The target was a phage head-tail adaptor from Enterococcus, or possibly one domain of it: MPIIKNVNELTERIAFKKMERVKDEDGQMVESEVTVFECWANVRSQLLKDVLASIGTVLEGTLTFIIRYDQDYELTNDMKVAWKNKSYKIISINEGTAYKDFTTIIAKLIS

The starting design was a 72-residue minibinder: SKEELRRSIAALKRAIAFVRGKEAETRRLIARLARQGERDEAAFSAAVLEEEQMFRGLLQKLLRELQEELAQ

A model of the two together, with the target as the first chain:
């Protein structure tokens, strides 16, 4: 991971999605994936991906998303992250820092 | 096999030590940026530090799991 970061490196557009029950045109309740929140993010690869791949861990194939988090939106682990037409399952969210300006999300590629 | 587990455990221990080194580097960067009045950059680097800490925690959890498997 880079040690020094410029804040303008939030250059990737991502979306957080969750499954909700919604009514279709016929009034039937169906599960649908809806976008809850969109934001700019810094997308980071894992520091030790070759080591993680060699031992076959759950961390293989993961990325980190760093975002500015608006307090009006609550992120939860059951959400998925969409980036560049791919979907990522959230493994961990950390919203608490002394600065409280950024949220870090570790997520694993689904598709 | 137990030999594969031992190799994986050794690799995890080295990886954890490496990440701790990165945490120390990032802490020093945060302190430097804060002294220079670079508040946004310090805050972003604090998020990077939190990523490093979360990653190390996940590695430590995996290490414990493999150590338990080896003991069976």
């Amino acid at each position: 991971m880079p040690i020094i970061k410029n804040v303008n490196e939030l250059t990737e557009r991502i979306a957080f999605k969750k499954m909700e029950r919604v009514k279709d045109e016929d009034g039937q309740m169906v599960e649908s994936e809806v976008t809850v929140f969109e934001c700019w993010a810094n997308v980071r690869s894992q520091l030790l991906k070759d080591v993680l791949a060699s031992i076959g861990t759950v961390l293989e194939g993961t990325l980190t998303f760093i975002i500015r988090y608006d307090q009006d939106y609550e992120l939860t682990n059951d959400m998925k992250v969409a980036w560049k037409n791919k979907s990522y399952k959230i493994i961990s969210i950390n919203e608490g820092t002394a600065y409280k300006d950024f949220t870090t999300i570790i997520a694993k590629l689904i598709s | 096999s137990k030999e594969e587990l031992r190799r994986s455990i050794a690799a995890l221990k080295r990886a954890i030590a490496f990440v701790r080194g990165k945490e120390a580097e990032t802490r020093r960067l945060i302190a430097r940026l804060a002294r220079q009045g670079e508040r946004d950059e310090a805050a972003f680097s604090a998020a990077v530090l939190e990523e490093e800490q979360m990653f190390r925690g996940l590695l430590q959890k995996l290490l414990r799991e493999l150590q338990e498997e080896l003991a069976q």

The site combined a face of β-strands with a helical patch. The binder's second helix lay across the target's strand residues Arg44, Thr64, Ile66 and Phe102, beside a loop bearing Tyr99 and Asp101. Its first helix met the target's helical residues Leu48 and Ile55.

All structures and outcomes described here were computed, and none was measured experimentally. Each mutant was made from, and compared with, the best design so far, called the incumbent.

## Mutant 1: F44N

The binder's Phe44, in the second helix, rested against the target's Leu10, Asn42, Ile66 and Phe102. With F44N, the binder was predicted to hold the target far less firmly, and the starting design remained the incumbent. The mutant could not be placed reliably. A small amide probably could not replace a ring in this largely nonpolar pocket.

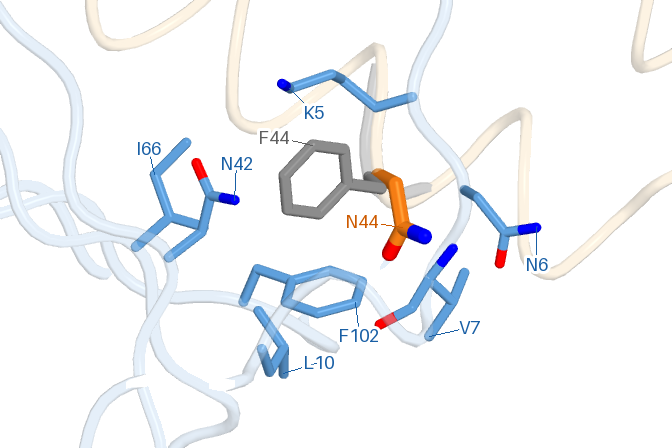
F44N laid onto the earlier design's pose, with the old side chain gray, the new one orange and target residues, including Leu10, Ile66 and Phe102, blue. Here and below, any dashes link polar atoms that lie close in one sampled model; some don't hold up in repeat predictions, and the text doesn't count them.

## Mutant 2: L62R

The binder's Leu62, late in the second helix, touched the target's Thr57. Predicted affinity rose with L62R, and this mutant became the incumbent. The arginine found no lasting partner, while the binder's Phe44 gained the target's Val7 and its Ala47 lost the target's Phe102. These shifts did not clearly explain the gain.

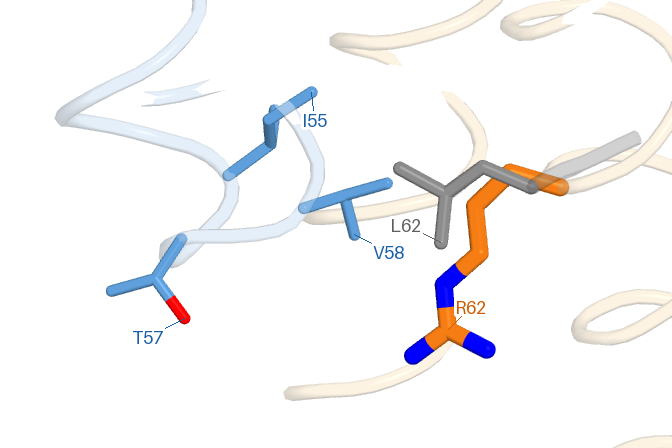
L62R beside the target's Ile55, Thr57 and Val58.

## Mutant 3: V48I

The binder's Val48 lay against the target's Arg44 on the strand face. Relative to the incumbent, V48I made the computed interaction neither appreciably stronger nor weaker, and it was not kept. Isoleucine preserved the contact, and the binder's Glu50 gained a hydrogen bond to the target's Asn94. There appeared to be room for the extra carbon, but little use for it.

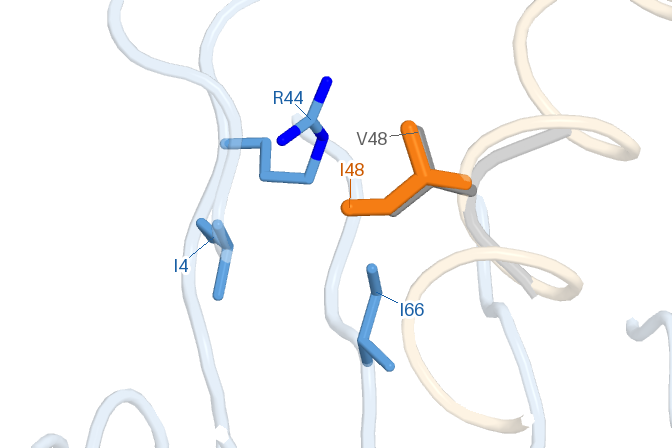
V48I with the target's Ile4, Arg44 and Ile66.

## Mutant 4: F44R

F44R replaced the binder ring that now touched the target's Val7, Glu9, Leu10, Asn42, Ile66 and Phe102. Modelling suggested much looser binding, and the mutation was discarded. No dependable bound arrangement emerged. Since both a short amide and a long cation fared badly, the pocket probably required nonpolar bulk.

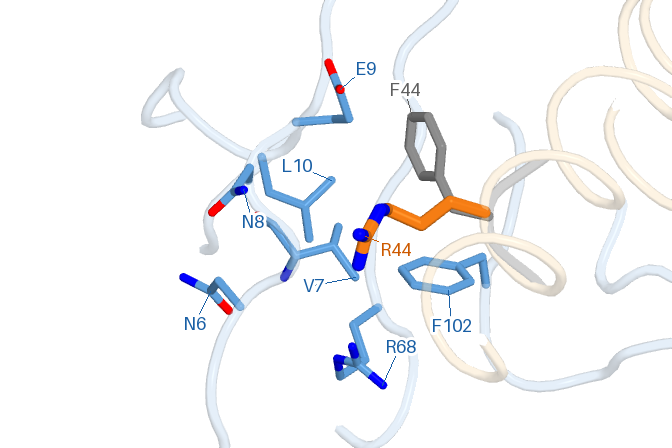
F44R laid onto the earlier design's pose, near the target's Val7, Leu10, Arg68 and Phe102.

## Mutant 5: A43K

The binder's Ala43 sat against the target's Tyr99, Asp101 and Phe102. For A43K, the prediction was weaker binding, so the incumbent stood. The mutant's position on the target was uncertain. Lysine might have paired with Asp101, but its length probably counted against it in a space fitted to a methyl group.

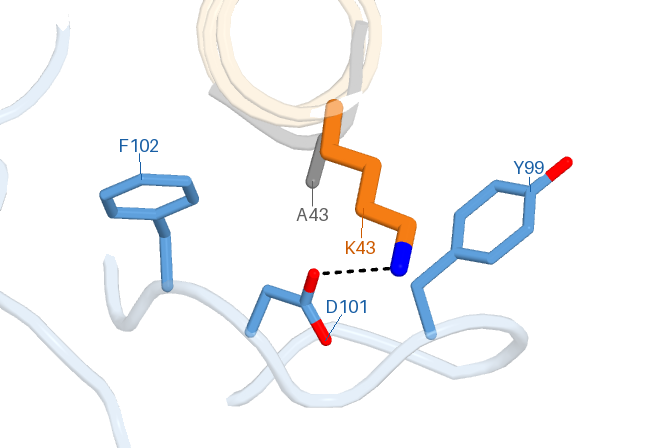
A43K beside the target's Tyr99, Asp101 and Phe102.

## Mutant 6: F18L and E51D

The binder's Phe18, in the first helix, touched the target's Leu47 and Leu48. Its Glu51 formed a salt bridge with the target's Arg44, hydrogen-bonded to Thr64 and touched Thr104. Together, F18L and E51D had little effect on predicted binding, and neither was retained. Leucine kept Leu48, and aspartate kept both polar bonds but lost Thr104. The carboxylate seemed to matter more than its reach.

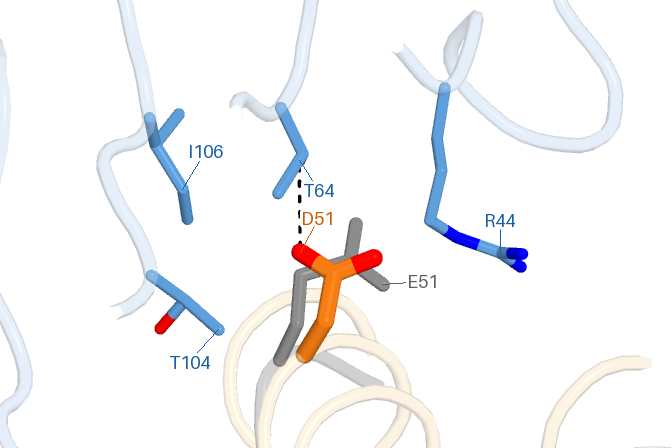
E51D among the target's Arg44, Thr64, Thr104 and Ile106.

## Mutant 7: E41Q

The binder's Glu41 only grazed the target's Val7 and Asn8. With E41Q, the binder was expected to hold the target about as firmly, and the incumbent stayed. Glutamine brushed the same residues and Glu9, suggesting that charge mattered little at this edge.

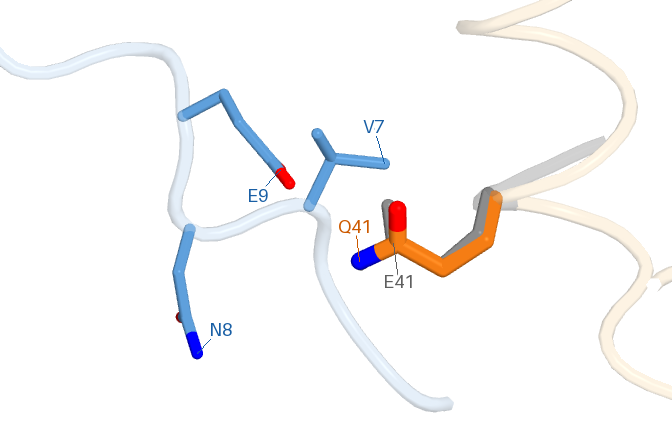
E41Q near the target's Val7, Asn8 and Glu9.

## Mutant 8: D40Y

The binder's Asp40 formed a salt bridge with the target's Arg68 but also lay near the like-charged Asp101. Predicted affinity stayed level with D40Y, which was set aside. Tyrosine met the target's Phe102 and hydrogen-bonded to the Asn8 backbone. Elsewhere, the binder's Glu52 gained the target's Leu47, and its Phe44 lost Val7 and Leu10. New packing and relief from repulsion may have balanced the lost contacts.

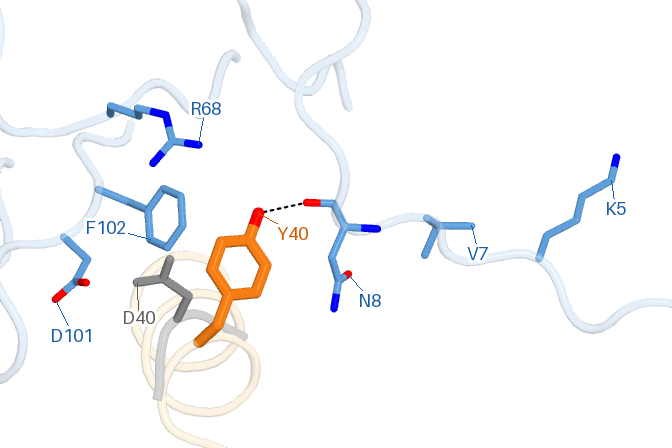
D40Y with the target's Asn8, Arg68, Asp101 and Phe102.

## Mutant 9: A43W

A43W put an indole where the binder's alanine had met the target's Tyr99, Asp101 and Phe102. It made the computed interaction far weaker and was dropped. The complex could not be modelled with confidence. As with lysine, crowding was the likely cause, and a rigid ring would be harder still to accommodate.

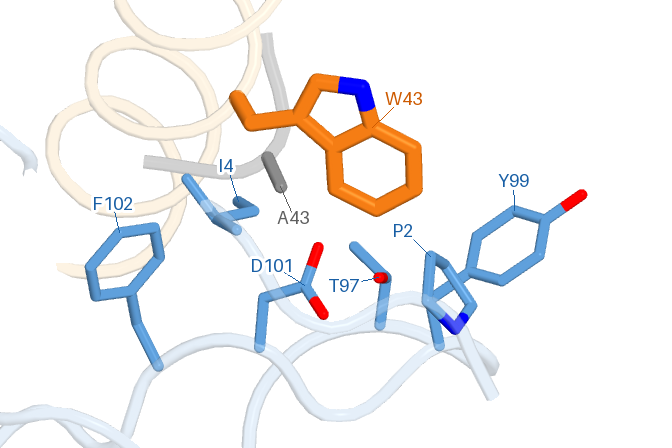
A43W near the target's Thr97, Tyr99, Asp101 and Phe102.

## Mutant 10: A46F and V48Y

The binder's Ala46 touched the target's Tyr99, and its Val48 touched Arg44. The modelled complex suggested that A46F with V48Y loosened binding, and neither was kept. Phenylalanine reached the target's Ala98 and Tyr99, and tyrosine reached Arg44 and Ile66. Despite this broader contact, the rings may have disturbed the seating of the helix, although neither could be blamed individually.

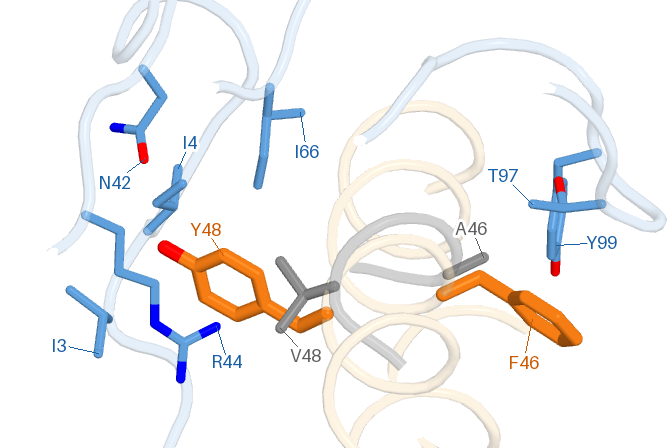
A46F and V48Y with the target's Arg44, Ile66, Thr97 and Tyr99.

## Mutant 11: A46M

A46M changed only the binder's Ala46, which lay against the target's Tyr99. Binding was predicted to weaken, leaving the incumbent in place. Methionine made no persistent contact, while the binder's Glu52 gained the target's Leu47 and its Phe44 lost Val7. A small residue seemed to suit this loop, consistent with the preceding mutant.

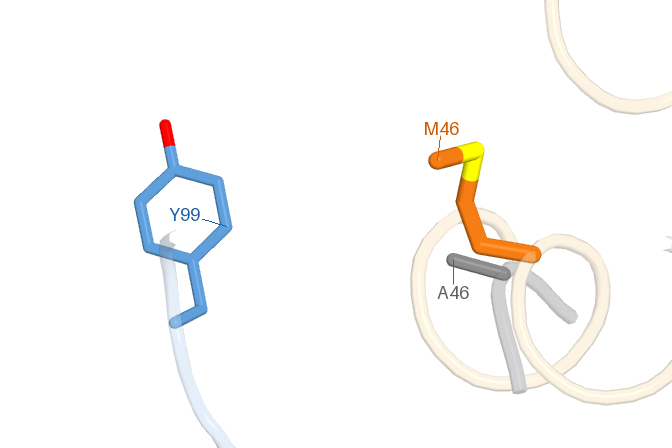
A46M beside the target's Tyr99.

## Mutant 12: A47V

The binder's Ala47 touched the target's Ile66, and its backbone hydrogen-bonded to Thr104. A47V weakened predicted binding and was rejected. Valine added the target's Phe102 but lost the hydrogen bond. Among other shifts, the binder's Arg39, Asp40 and Phe44 parted from the target's Tyr99, Arg68 and Leu10, respectively. The branched side chain probably pushed the helix away from its close fit.

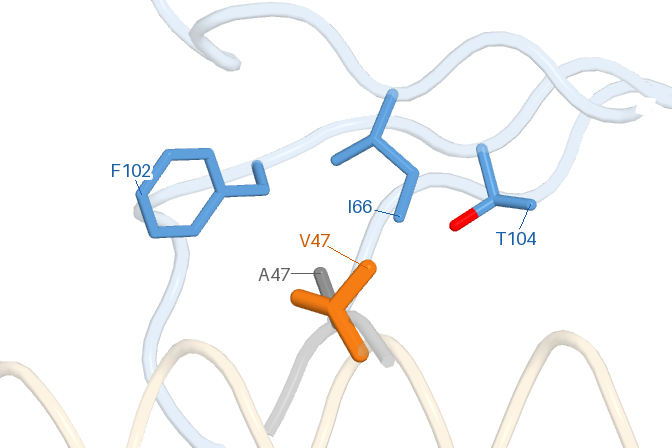
A47V with the target's Ile66, Phe102 and Thr104.

## Mutant 13: F55V

The binder's Phe55 lay among the target's Gln46, Leu48, Leu52 and Leu59, at the helical patch. Predicted affinity rose sharply with F55V, and the mutant, still carrying L62R, became the incumbent. Valine settled against the target's Leu47 and Leu48. The binder's Phe18 exchanged the target's Leu48 for Asp50, its Ala47 regained Phe102, and its Glu50 hydrogen-bonded to Asn94, although its Asp40 lost the salt bridge. Such scattered changes suggested that a smaller nonpolar group let the whole binder seat itself better.

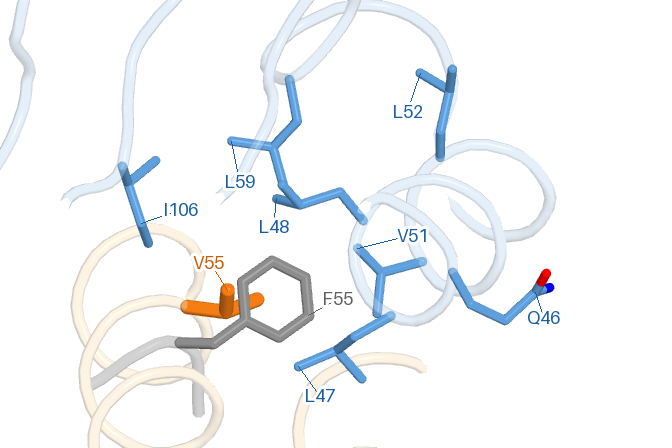
F55V among the target's Gln46, Leu47, Leu48, Leu52 and Leu59.

## Mutant 14: D40Y

The binder's Asp40, now without its salt bridge, still lay near the target's Asp101. In this setting, D40Y made the modelled interaction neither clearly stronger nor weaker, and the incumbent remained. Tyrosine again met the target's Phe102 and the Asn8 backbone, while the binder's Phe44 exchanged Glu9 for Asn8. Removing the like charge was apparently not enough.

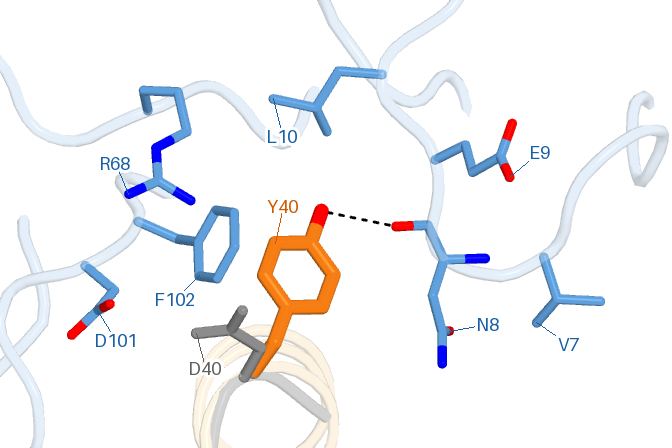
D40Y near the target's Asn8, Glu9, Asp101 and Phe102.

## Mutant 15: D40Y and E50A

The binder's Asp40 neighboured the target's Asp101, and its Glu50 hydrogen-bonded to Asn94. The model suggested that D40Y with E50A tightened binding, and both passed into the new incumbent. Tyrosine rested on the target's Phe102 and alanine on Asn94. The binder's Ala11 and Leu12 also engaged the target's Ser54, and its Arg62 reached Ile55.

Because D40Y alone had been neutral, the difference lay with E50A, though it may have needed the tyrosine. Burying the glutamate perhaps cost more than its hydrogen bond returned.

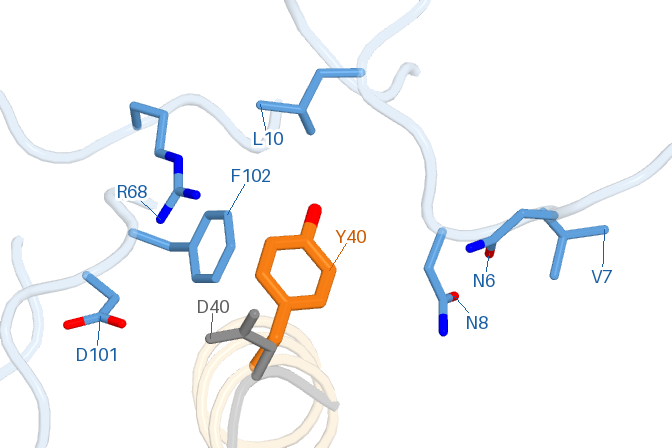
D40Y beside the target's Asn8, Arg68, Asp101 and Phe102.

## Mutant 16: L12T and A43S

The binder's Leu12 touched the target's Ser54 and Ile55, and its Ala43 touched Tyr99, Asp101 and Phe102. With L12T and A43S, predicted binding was essentially unchanged, and neither was adopted. Threonine only skimmed Ile55, whereas serine kept alanine's contacts and hydrogen-bonded to Asp101. Serine seemed small enough to fit, although opposing effects of the mutations could have cancelled.

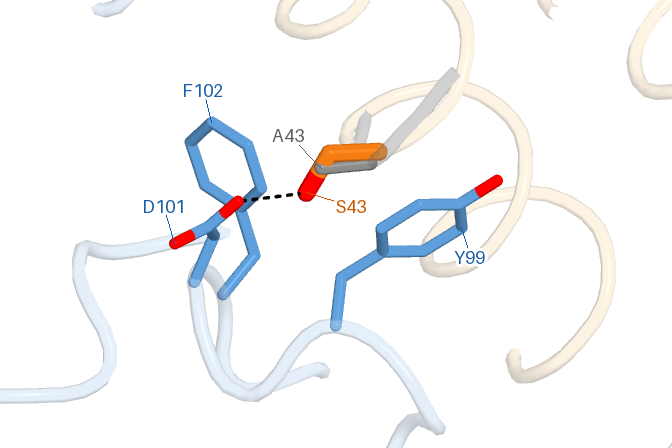
A43S with the target's Tyr99, Asp101 and Phe102.

## Mutant 17: A42Y

The binder's Ala42 lay against the target's Tyr99. A42Y had no clear effect on computed binding and was not kept. The ring found no stable partner. Among other shifts, the binder's Ala43 lost Tyr99 and its Tyr40 hydrogen-bonded to the target's Asn8 backbone. The added bulk probably escaped into solvent.

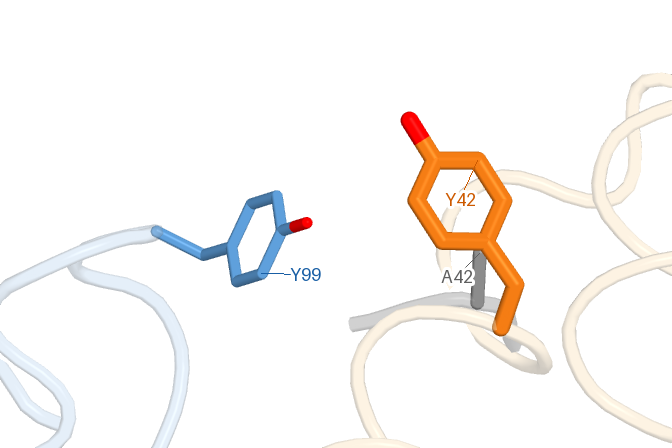
A42Y near the target's Tyr99.

## Mutant 18: A42M

A42M placed a flexible chain at the same binder position, where alanine had touched the target's Tyr99. The binder was predicted to hold the target about as firmly, and the incumbent stood. Methionine likewise made no lasting contact, the binder's Ala43 again lost Tyr99, and its Leu58 gained the target's Ile91. The position appeared to be a tolerant one at the rim.

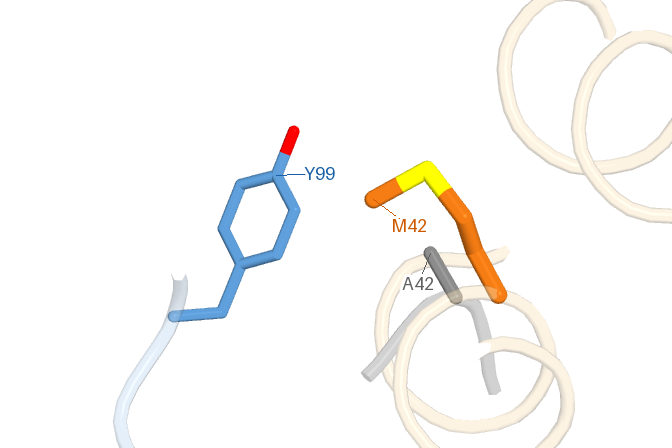
A42M beside the target's Tyr99.

## What the predictions favored

The best design was mutant 15, which carried D40Y, E50A, F55V and L62R. Its interface was modelled with confidence, and its predicted binding was far stronger than that of the starting design.

Its sequence was: SKEELRRSIAALKRAIAFVRGKEAETRRLIARLARQGERYEAAFSAAVLAEEQMVRGLLQKRLRELQEELAQ

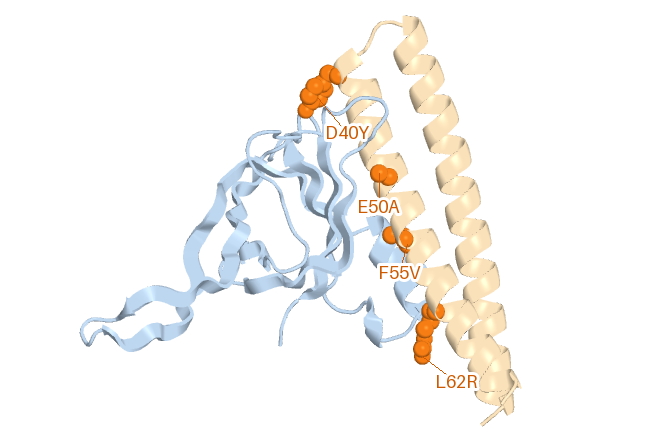
The final complex, with the target pale blue, the binder pale orange and the side chains that differ from the start as orange spheres.

The predictions favored a helix lying close against the target's strands, anchored by the binder's Phe44 beside the target's Ile66 and Phe102. Around this anchor they favored alanine at binder positions 43, 46 and 47, with serine apparently tolerated at 43. Valine or isoleucine at 48 suited the target's Arg44. A carboxylate at 51 engaged Arg44 and Thr64, and the binder's Met54 covered the strands near Ile106, although neither feature was ever removed.

At the helical patch, binder position 55 strongly favored valine over phenylalanine. Alanine was preferred to glutamate at 50, at least alongside Tyr40, and arginine to leucine at 62, for unclear reasons. Positions 41 and 42 offered latitude but no predicted gain. The changes to avoid were polar or charged replacements for Phe44 and added bulk at 43, 46 or 47, where the helix appeared to need a close approach to the target.